The binder, a 91-residue minibinder, covered a largely helical surface of a DUF1048 domain-containing protein from Saccharothrix sp. NRRL B-16348. That surface offered aliphatic side chains, exposed tyrosines and a scattering of charged and polar groups.

Target sequence: MARVKALPPDYRIVYQEVQRYFIKVGPVDLTDGTLLSGLVDFFEEGATAGKGVLELIGDDVAAFCDDLIKDSRTYADVYQESISVKPGTAEK

Starting binder sequence: SLRSKLLKKLQERFVKQLAKEARKLGLTVTVDGDSITIGDPEVNKIAQNFIQIVFGDEDNADWVAENLDELVDFGAFMVKAKLAEQAAAAN

Co-folded model of the target and the binder:
């Protein structure tokens, strides 16, 4: 929290957009404490380098988010995998 | 601040509703004001981390107010998904 508030204003706005995107998608990494901490680390490095936030991540915020979580499971994946423990349960 | 007070009230509503959903799923749950404790340690950790993310920043207050029902539904779904995962692992 305090680290996010210390970021430049453009980074803070995007951080909130990314956070809300992750809540909507629901990657399990959101609630294990690693995803947002890693994001703040990356933003601090970009800000220290003097980059604007869109210079750092590109101007497609959703694509940046998707890349960050491309290998992550979501809670929907967890649920679906868990209820599909028996082979072939989704067919006939 | 006014945003902080609003967010605390929204958190109280969130934890009451989340507790209701978690109890339907068979969990032991204690609620005290804006605080929830779920008797399953893994589920409780998920709940605490989610609460910190959503309610730990007063800049979220307006967004939370507009989306509280969806946030409750997502919180309940995370609990359900974790319990389903535990059940599958036990078999």
């Amino acid at each position: 929290m305090a680290r996010v508030k210390a970021l430049p204003p453009d980074y803070r706005i995007v951080y909130q957009e990314v956070q809300r995107y992750f809540i909507k998608v629901g990657p399990v990494d959101l609630t294990d404490g690693t995803l947002l901490s890693g994001l703040v680390d990356f933003f601090e490095e970009g800000a220290t380098a003097g980059k604007g936030v869109l210079e750092l991540i590109g101007d497609d915020v959703a694509a940046f988010c998707d890349d960050l979580i491309k290998d992550s499971r979501t809670y929907a994946d967890v649920y679906q995998e868990s209820i599909s423990v028996k082979p072939g349960t989704a067919e006939k | 601040s006014l945003r902080s007070k609003l967010l605390k009230k929204l958190q109280e509503r969130f934890v009451k509703q989340l507790a209701k959903e978690a109890r339907k799923l068979g969990l032991t749950v204690t609620v005290d004001g804006d605080s929830i404790t779920i008797g399953d340690p893994e589920v409780n950790k998920i709940a605490q981390n989610f609460i910190q993310i959503v309610f730990g920043d007063e800049d979220n207050a307006d967004w939370v107010a507009e989306n509280l029902d969806e946030l409750v539904d997502f919180g309940a779904f995370m609990v359900k998904a974790k319990l389903a995962e535990q059940a599958a692992a036990a078999n």

The binder's second helix lay across target Q19, I23, L30, T31 and L36 and reached Y75. Its third helix ran from target R12 and R20, past I23, to Y75, Y79 and S82. All structures and binding outcomes here were computational estimates, and none was measured. Each mutant was made from the best design so far, the incumbent, and compared with it. Mutations always refer to binder residues.

## Mutant 1: D57->G/M78->T

D57->G/M78->T was predicted to weaken binding. In a binder loop, D57 had grazed target M1 and Q16, whereas glycine grazed only M1. On the third helix, threonine still met target Y75, as methionine had. Binder F74 gained target L30, but binder I46 lost Y75 and binder F50 lost I23. Poorer hydrophobic packing may have been the cost, though neither mutation could be blamed individually.

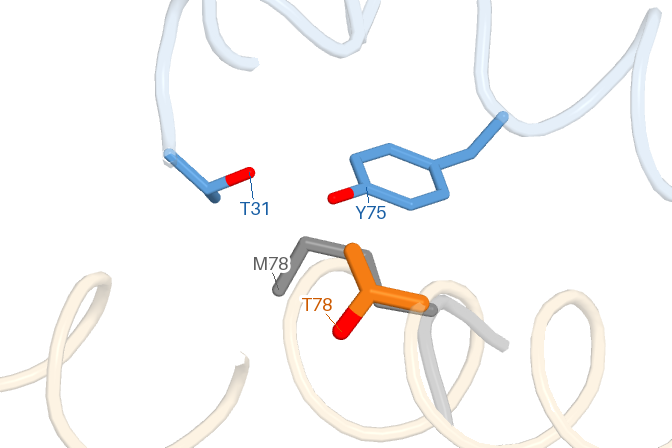
M78->T beside target T31 and Y75, with the old side chain in gray, the new one in orange and target residues in blue. Each close-up shows one of several predicted models, with close polar atoms joined by dashes; a bond that most other predictions lack is treated as absent in the text.

## Mutant 2: A81->L/E85->D

The modelled interaction between the target and the A81->L/E85->D mutant suffered badly. On the third helix, A81 had nestled against target Y75 and Y79, while E85 had formed a salt bridge with target R73, rested on V78 and made a backbone hydrogen bond to S82. The mutant could not be placed reliably on the target. Leucine might have crowded the tyrosines, or the shorter aspartate might have fallen short of the arginine.

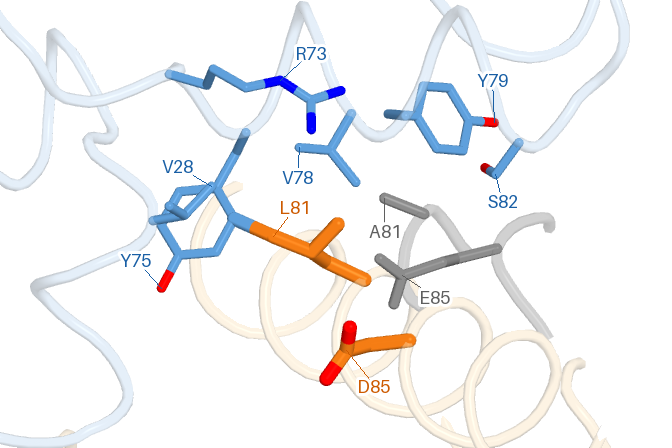
A81->L/E85->D with target R73, Y75, V78, Y79 and S82.

## Mutant 3: D59->Y

Introduced into the incumbent, D59->Y produced no net change in predicted binding. Early in the third helix, the aspartate's salt bridge with target R12 gave way to faint tyrosine contacts with target Q16 and R20. The ion pair apparently contributed little, as is common where water competes for charged groups.

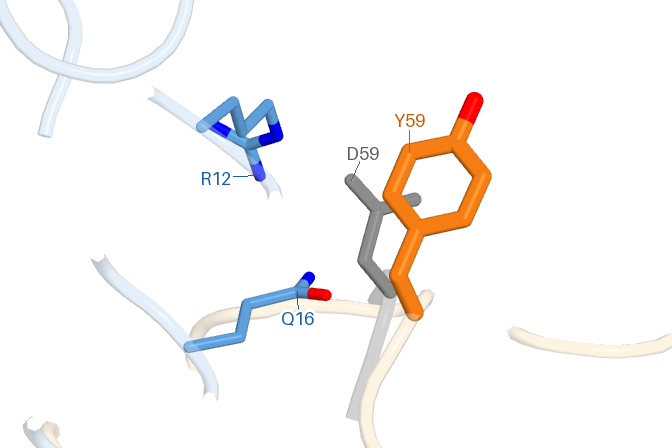
D59->Y with target R12 and Q16.

## Mutant 4: A81->I/A84->L

A81->I/A84->L appeared highly unfavorable to binding in the prediction. Both alanines had faced target Y79 from the third helix, and A81 had also touched Y75. With the larger residues, no dependable bound arrangement emerged. Alanine lets a helix approach an aromatic ring closely, so added bulk at either position could have held the proteins apart.

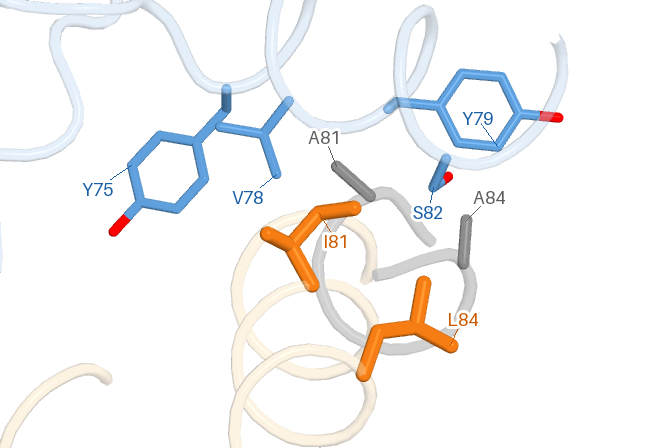
A81->I/A84->L with target Y75, V78, Y79 and S82.

## Mutant 5: S4->E

S4->E left the binder's computed hold on the target as it was. This first-helix position made no lasting target contact as serine or as glutamate. Binder F50 lost its contact with target T31, without evident cost, and the incumbent stayed.

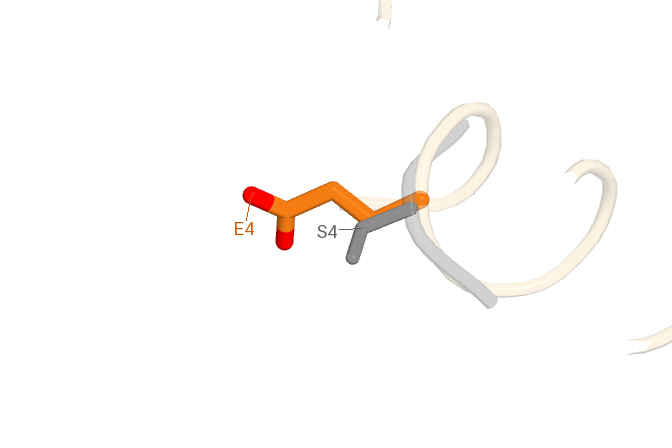
S4->E, with no target residue close enough to be drawn.

## Mutant 6: E58->K

Relative to the incumbent, E58->K gave an equivalent predicted binder. Glutamate, near the start of the third helix, had only skimmed target K5, and lysine made no persistent contact. Reversing a charge near a lysine could have been costly, but the two were probably too loosely associated for it to matter.

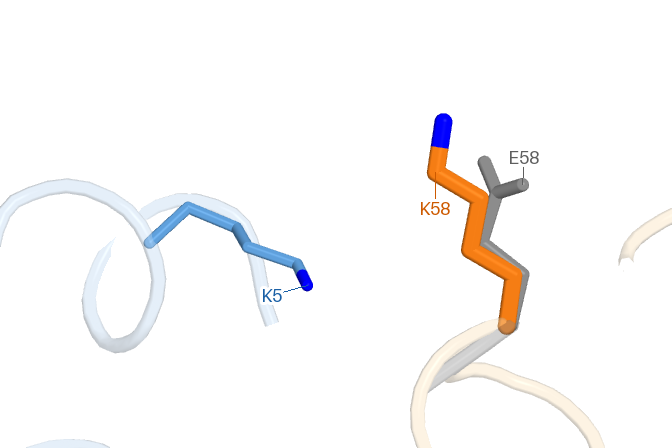
E58->K with target K5.

## Mutant 7: N60->S/K80->R

N60->S/K80->R was predicted to leave binding as it was. Both positions lay on the third helix. The shorter serine gave up the asparagine's hydrogen bond to target R20 and merely brushed Q16, Q19 and R20. Arginine kept the lysine's packing against target Y79 and added a hydrogen bond to it. The changes might have cancelled, or each might have been minor.

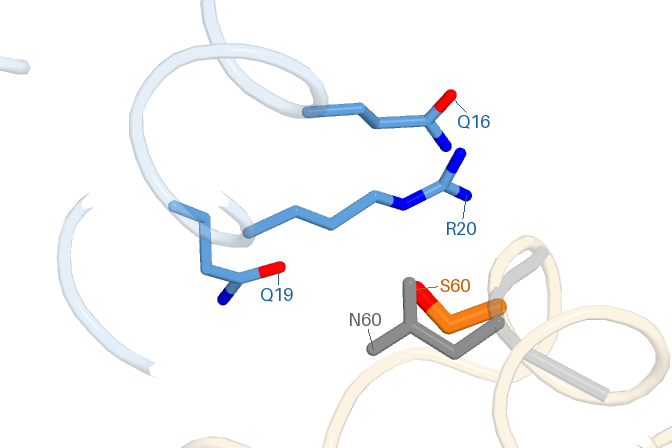
N60->S with target Q16, Q19 and R20.

## Mutant 8: L71->A/E85->I

With L71->A/E85->I, the computed interaction suffered severely. On the third helix, L71 had only grazed target I23, while E85 had engaged target R73, V78 and S82. The mutant had no trustworthy position on the target. Isoleucine could not supply a salt bridge, and alanine might have removed support within the binder itself, but the pair did not separate these explanations.

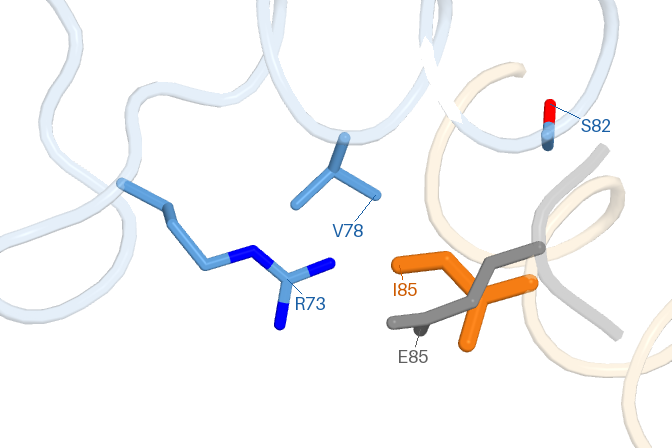
E85->I with target R73, V78 and S82.

## Mutant 9: D57->E

Placed in the incumbent, D57->E brought neither gain nor loss in modelled binding. The loop aspartate had lightly touched target M1 and Q16, and the longer glutamate hydrogen-bonded to the M1 backbone. Chain ends are often mobile, which may be why this bond earned nothing.

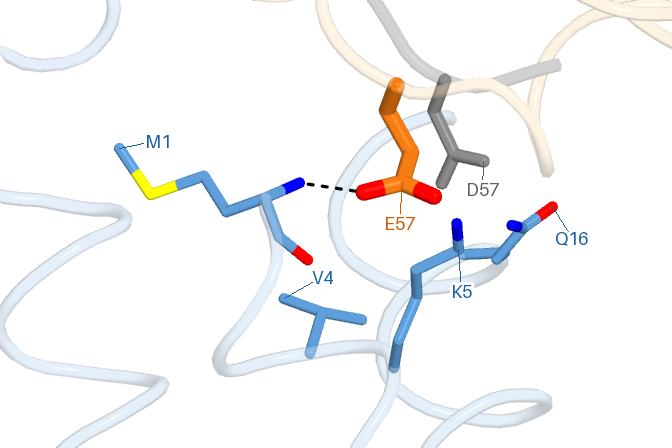
D57->E with target M1, V4, K5 and Q16.

## Mutant 10: Q52->D/M78->Q

Q52->D/M78->Q seemed inconsequential for predicted binding. On the second helix, aspartate dropped the glutamine's marginal contact with target M1. At binder position 78, glutamine lay against target Y75 as methionine had, while binder I46 lost target T31. Glutamine has roughly the reach of methionine, which may have let it cover the ring despite its polar tip.

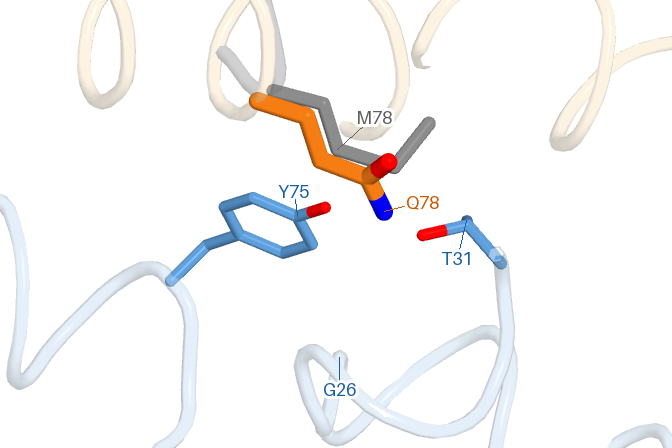
M78->Q with target G26, T31 and Y75.

## Mutant 11: A88->L

A88->L left the predicted grip on the target unchanged. Near the end of the third helix, leucine retained the alanine's contact with target S82 and extended to V85, while binder D57 settled against target M1. This edge of the interface apparently had room for bulk but offered little reward for it.

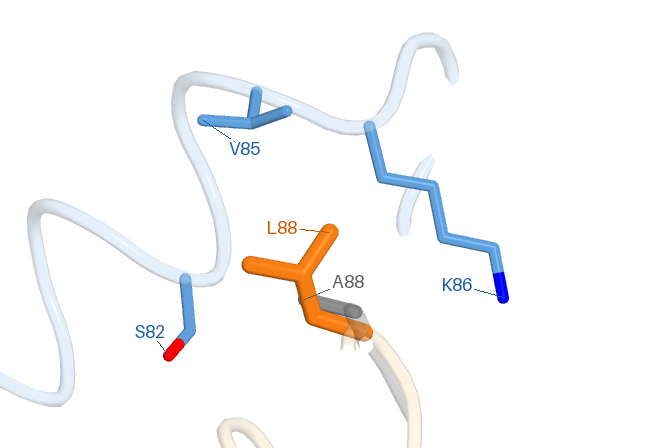
A88->L with target S82, V85 and K86.

## Mutant 12: F50->M/L71->R

Compared with the incumbent, F50->M/L71->R made a poorer predicted binder. From the second helix, F50 had pressed against target I23 and T31, whereas methionine only skimmed T31. Arginine lost the leucine's slight contact with target I23, and a new hydrogen bond from binder N60 to target Q16 did not compensate. Losing the broad aromatic ring was a plausible cause, but so was putting a charge in place of L71.

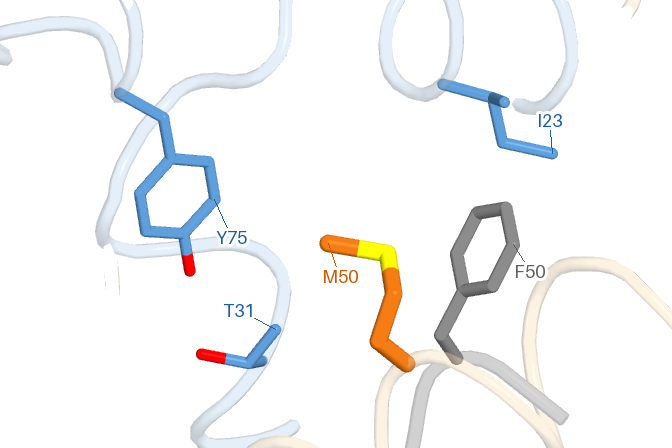
F50->M with target I23, T31 and Y75.

## Mutant 13: V43->I

V43->I was computed to leave binding unchanged. Neither valine nor isoleucine kept up any target contact from this second-helix position, so the extra methylene presumably found nothing on the target to bury.

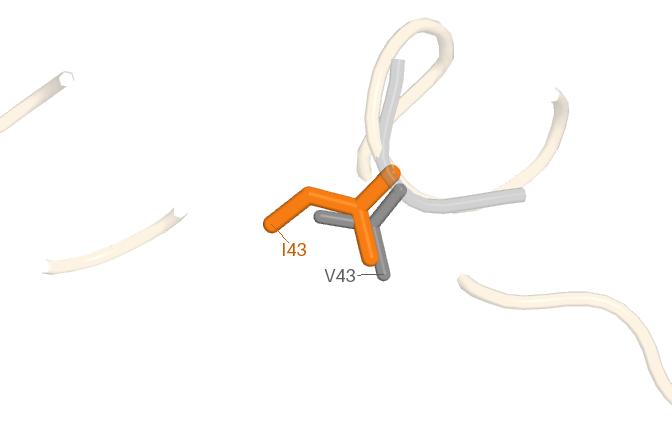
V43->I, with no target residue near enough to be shown.

## Mutant 14: W63->Q/M78->V

The predicted interaction with the W63->Q/M78->V mutant was unaffected. On the third helix, glutamine kept the tryptophan's contact with target R20 but not with I23, and valine still met target Y75. Binder D57 gained target M1 and binder K82 gained Y75, while binder I46, N49 and I53 lost packing with target Y75, T31 and L30, respectively. The contacts did not make clear why so much rearrangement cost nothing.

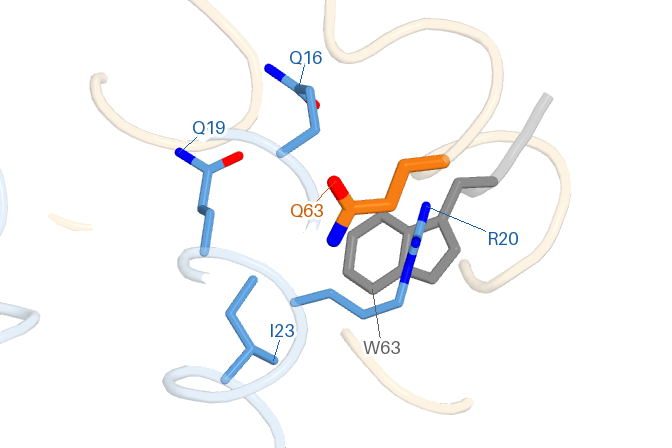
W63->Q with target Q16, Q19, R20 and I23.

## Mutant 15: A81->L

Introduced alone into the incumbent, A81->L produced a large loss in predicted binding. The alanine's snug fit against target Y75 and Y79 gave way to a complex that could not be modelled reliably. Leucine here was therefore sufficient to account for mutant 2. Together with the isoleucine in mutant 4, it suggested that the tyrosines left room for only a small side chain.

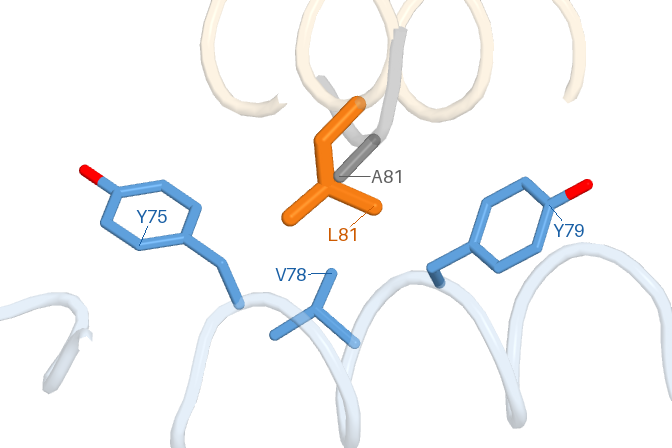
A81->L with target Y75, V78 and Y79.

## Mutant 16: V43->I/Q86->E

V43->I/Q86->E appeared to make no difference to computed binding. Neither position, on the second and third helices respectively, held a stable target contact before or after. The added negative charge seemingly had no partner to attract or repel.

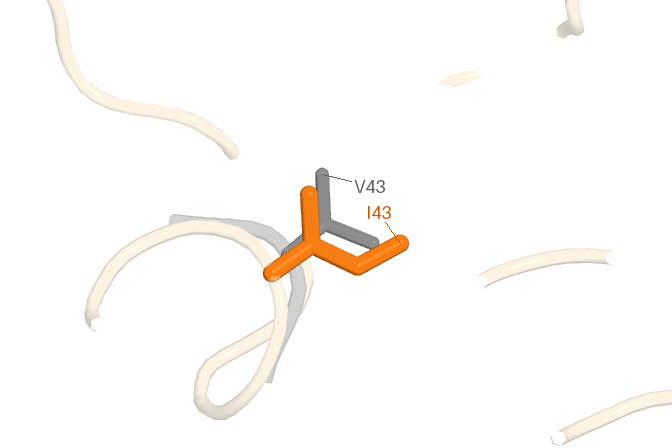
V43->I, with no target residue within drawing distance.

## Mutant 17: E70->F

E70->F tightened the binder's predicted hold on the target. Glutamate had made no sustained target contact from this third-helix position, but phenylalanine lay against target I23 and K24. An aromatic ring can cover both an isoleucine and the hydrocarbon stem of a lysine, so newly buried nonpolar surface was the likely benefit. This mutant became the incumbent.

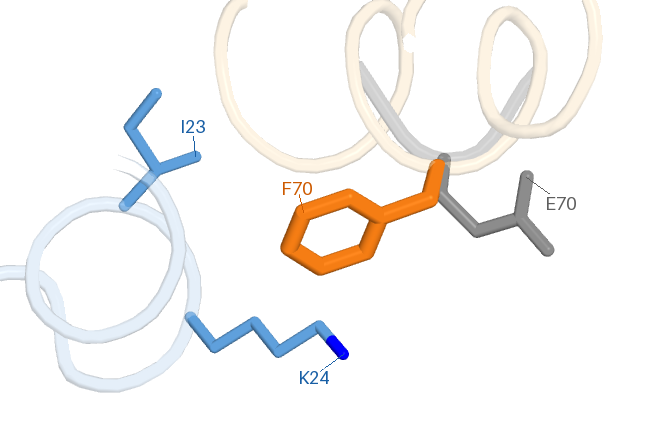
E70->F with target I23 and K24.

## Mutant 18: S4->E/F74->Q

Relative to the new incumbent, S4->E/F74->Q made a far better predicted binder. Binder position 4 remained away from the target. On the third helix, F74 had rested on target G26, whereas glutamine hydrogen-bonded to the backbone of target I23 and K24. Binder I53 gained packing with target I23 and binder N60 a hydrogen bond to target Q19, although binder F70 lost I23.

Since S4->E alone had been neutral in the starting design, F74->Q was the probable source of the gain. Backbone carbonyls near the end of a helix often lack partners, and an amide can satisfy them where a phenyl ring cannot. Both mutations were carried forward.

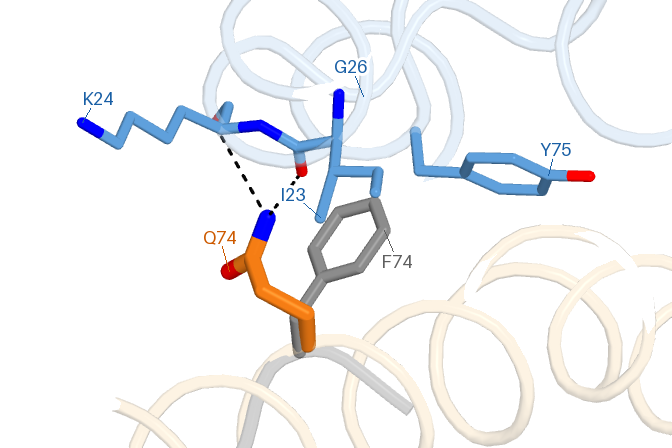
F74->Q with target I23, K24, G26 and Y75.

## Mutant 19: M78->A

M78->A was predicted to weaken binding greatly. Alanine still touched target Y75, but binder I46 lost that tyrosine, binder F50 lost target I23, and binder I53 lost a backbone hydrogen bond to target Q19. New contacts from binder V54, D59 and W63 to target I23, R20 and K24, respectively, did not make up for this.

Methionine may have supported the neighboring packing, since the same I46 and F50 losses had accompanied threonine in mutant 1. Length alone was not a full explanation, because valine, like glutamine, had been tolerated in a double mutant of the starting design. The incumbent was retained.

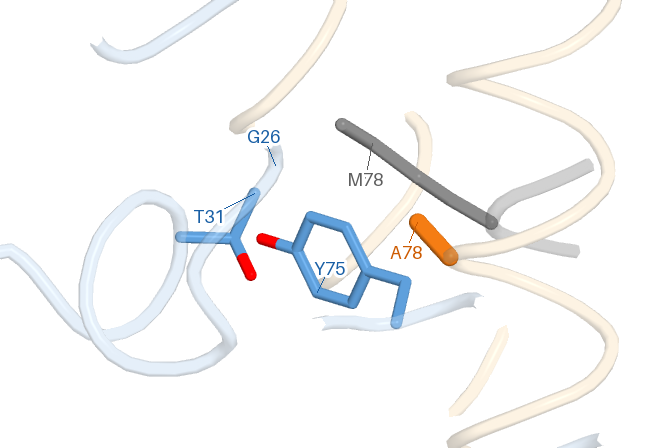
M78->A with target G26, T31 and Y75.

## What the target asked of a binder

The best design was mutant 18, carrying S4->E/E70->F/F74->Q. Its modelled interface was confident, and its predicted binding was far better than that of the starting design.

Final binder sequence: SLREKLLKKLQERFVKQLAKEARKLGLTVTVDGDSITIGDPEVNKIAQNFIQIVFGDEDNADWVAENLDFLVDQGAFMVKAKLAEQAAAAN

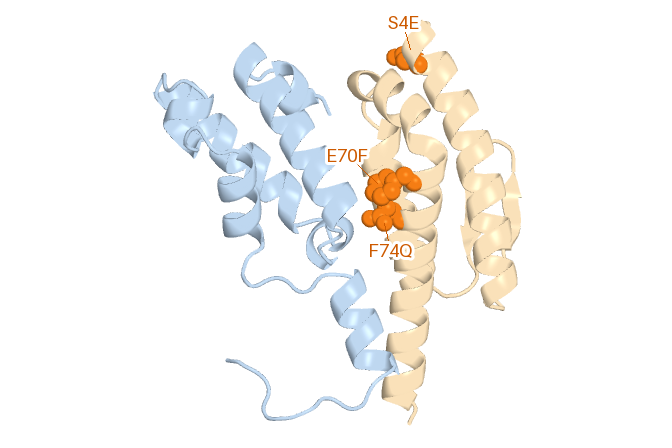
The whole final complex, with the target in pale blue, the binder in pale orange and the side chains that differ from the start as orange spheres.

The predictions favored nonpolar cover around target I23 and T31, supplied by binder I46, F50, I53 and W63, although the tryptophan appeared replaceable. Beside that patch, they favored an aromatic ring at binder position 70, against target K24, and a hydrogen-bonding amide at 74, facing the backbone of target I23 and K24. Binder N49 and N60 added hydrogen bonds to target T31 and to Q19 and R20, respectively.

At target Y75 and Y79, the predictions favored a close fit, with binder F77 on the rings, a side chain larger than alanine at 78 and a small one at 81. Bulk at 81 and truncation to alanine at 78 were the clearest things to avoid. Binder F50, L71, A84 and E85 were changed only in double mutants that fared worse, so keeping them was prudent, though their individual roles remained unresolved. Changing peripheral charges or adding contacts at the rim did little for predicted binding. The gains came with matching side chains to the nonpolar surface and backbone around target I23 and K24.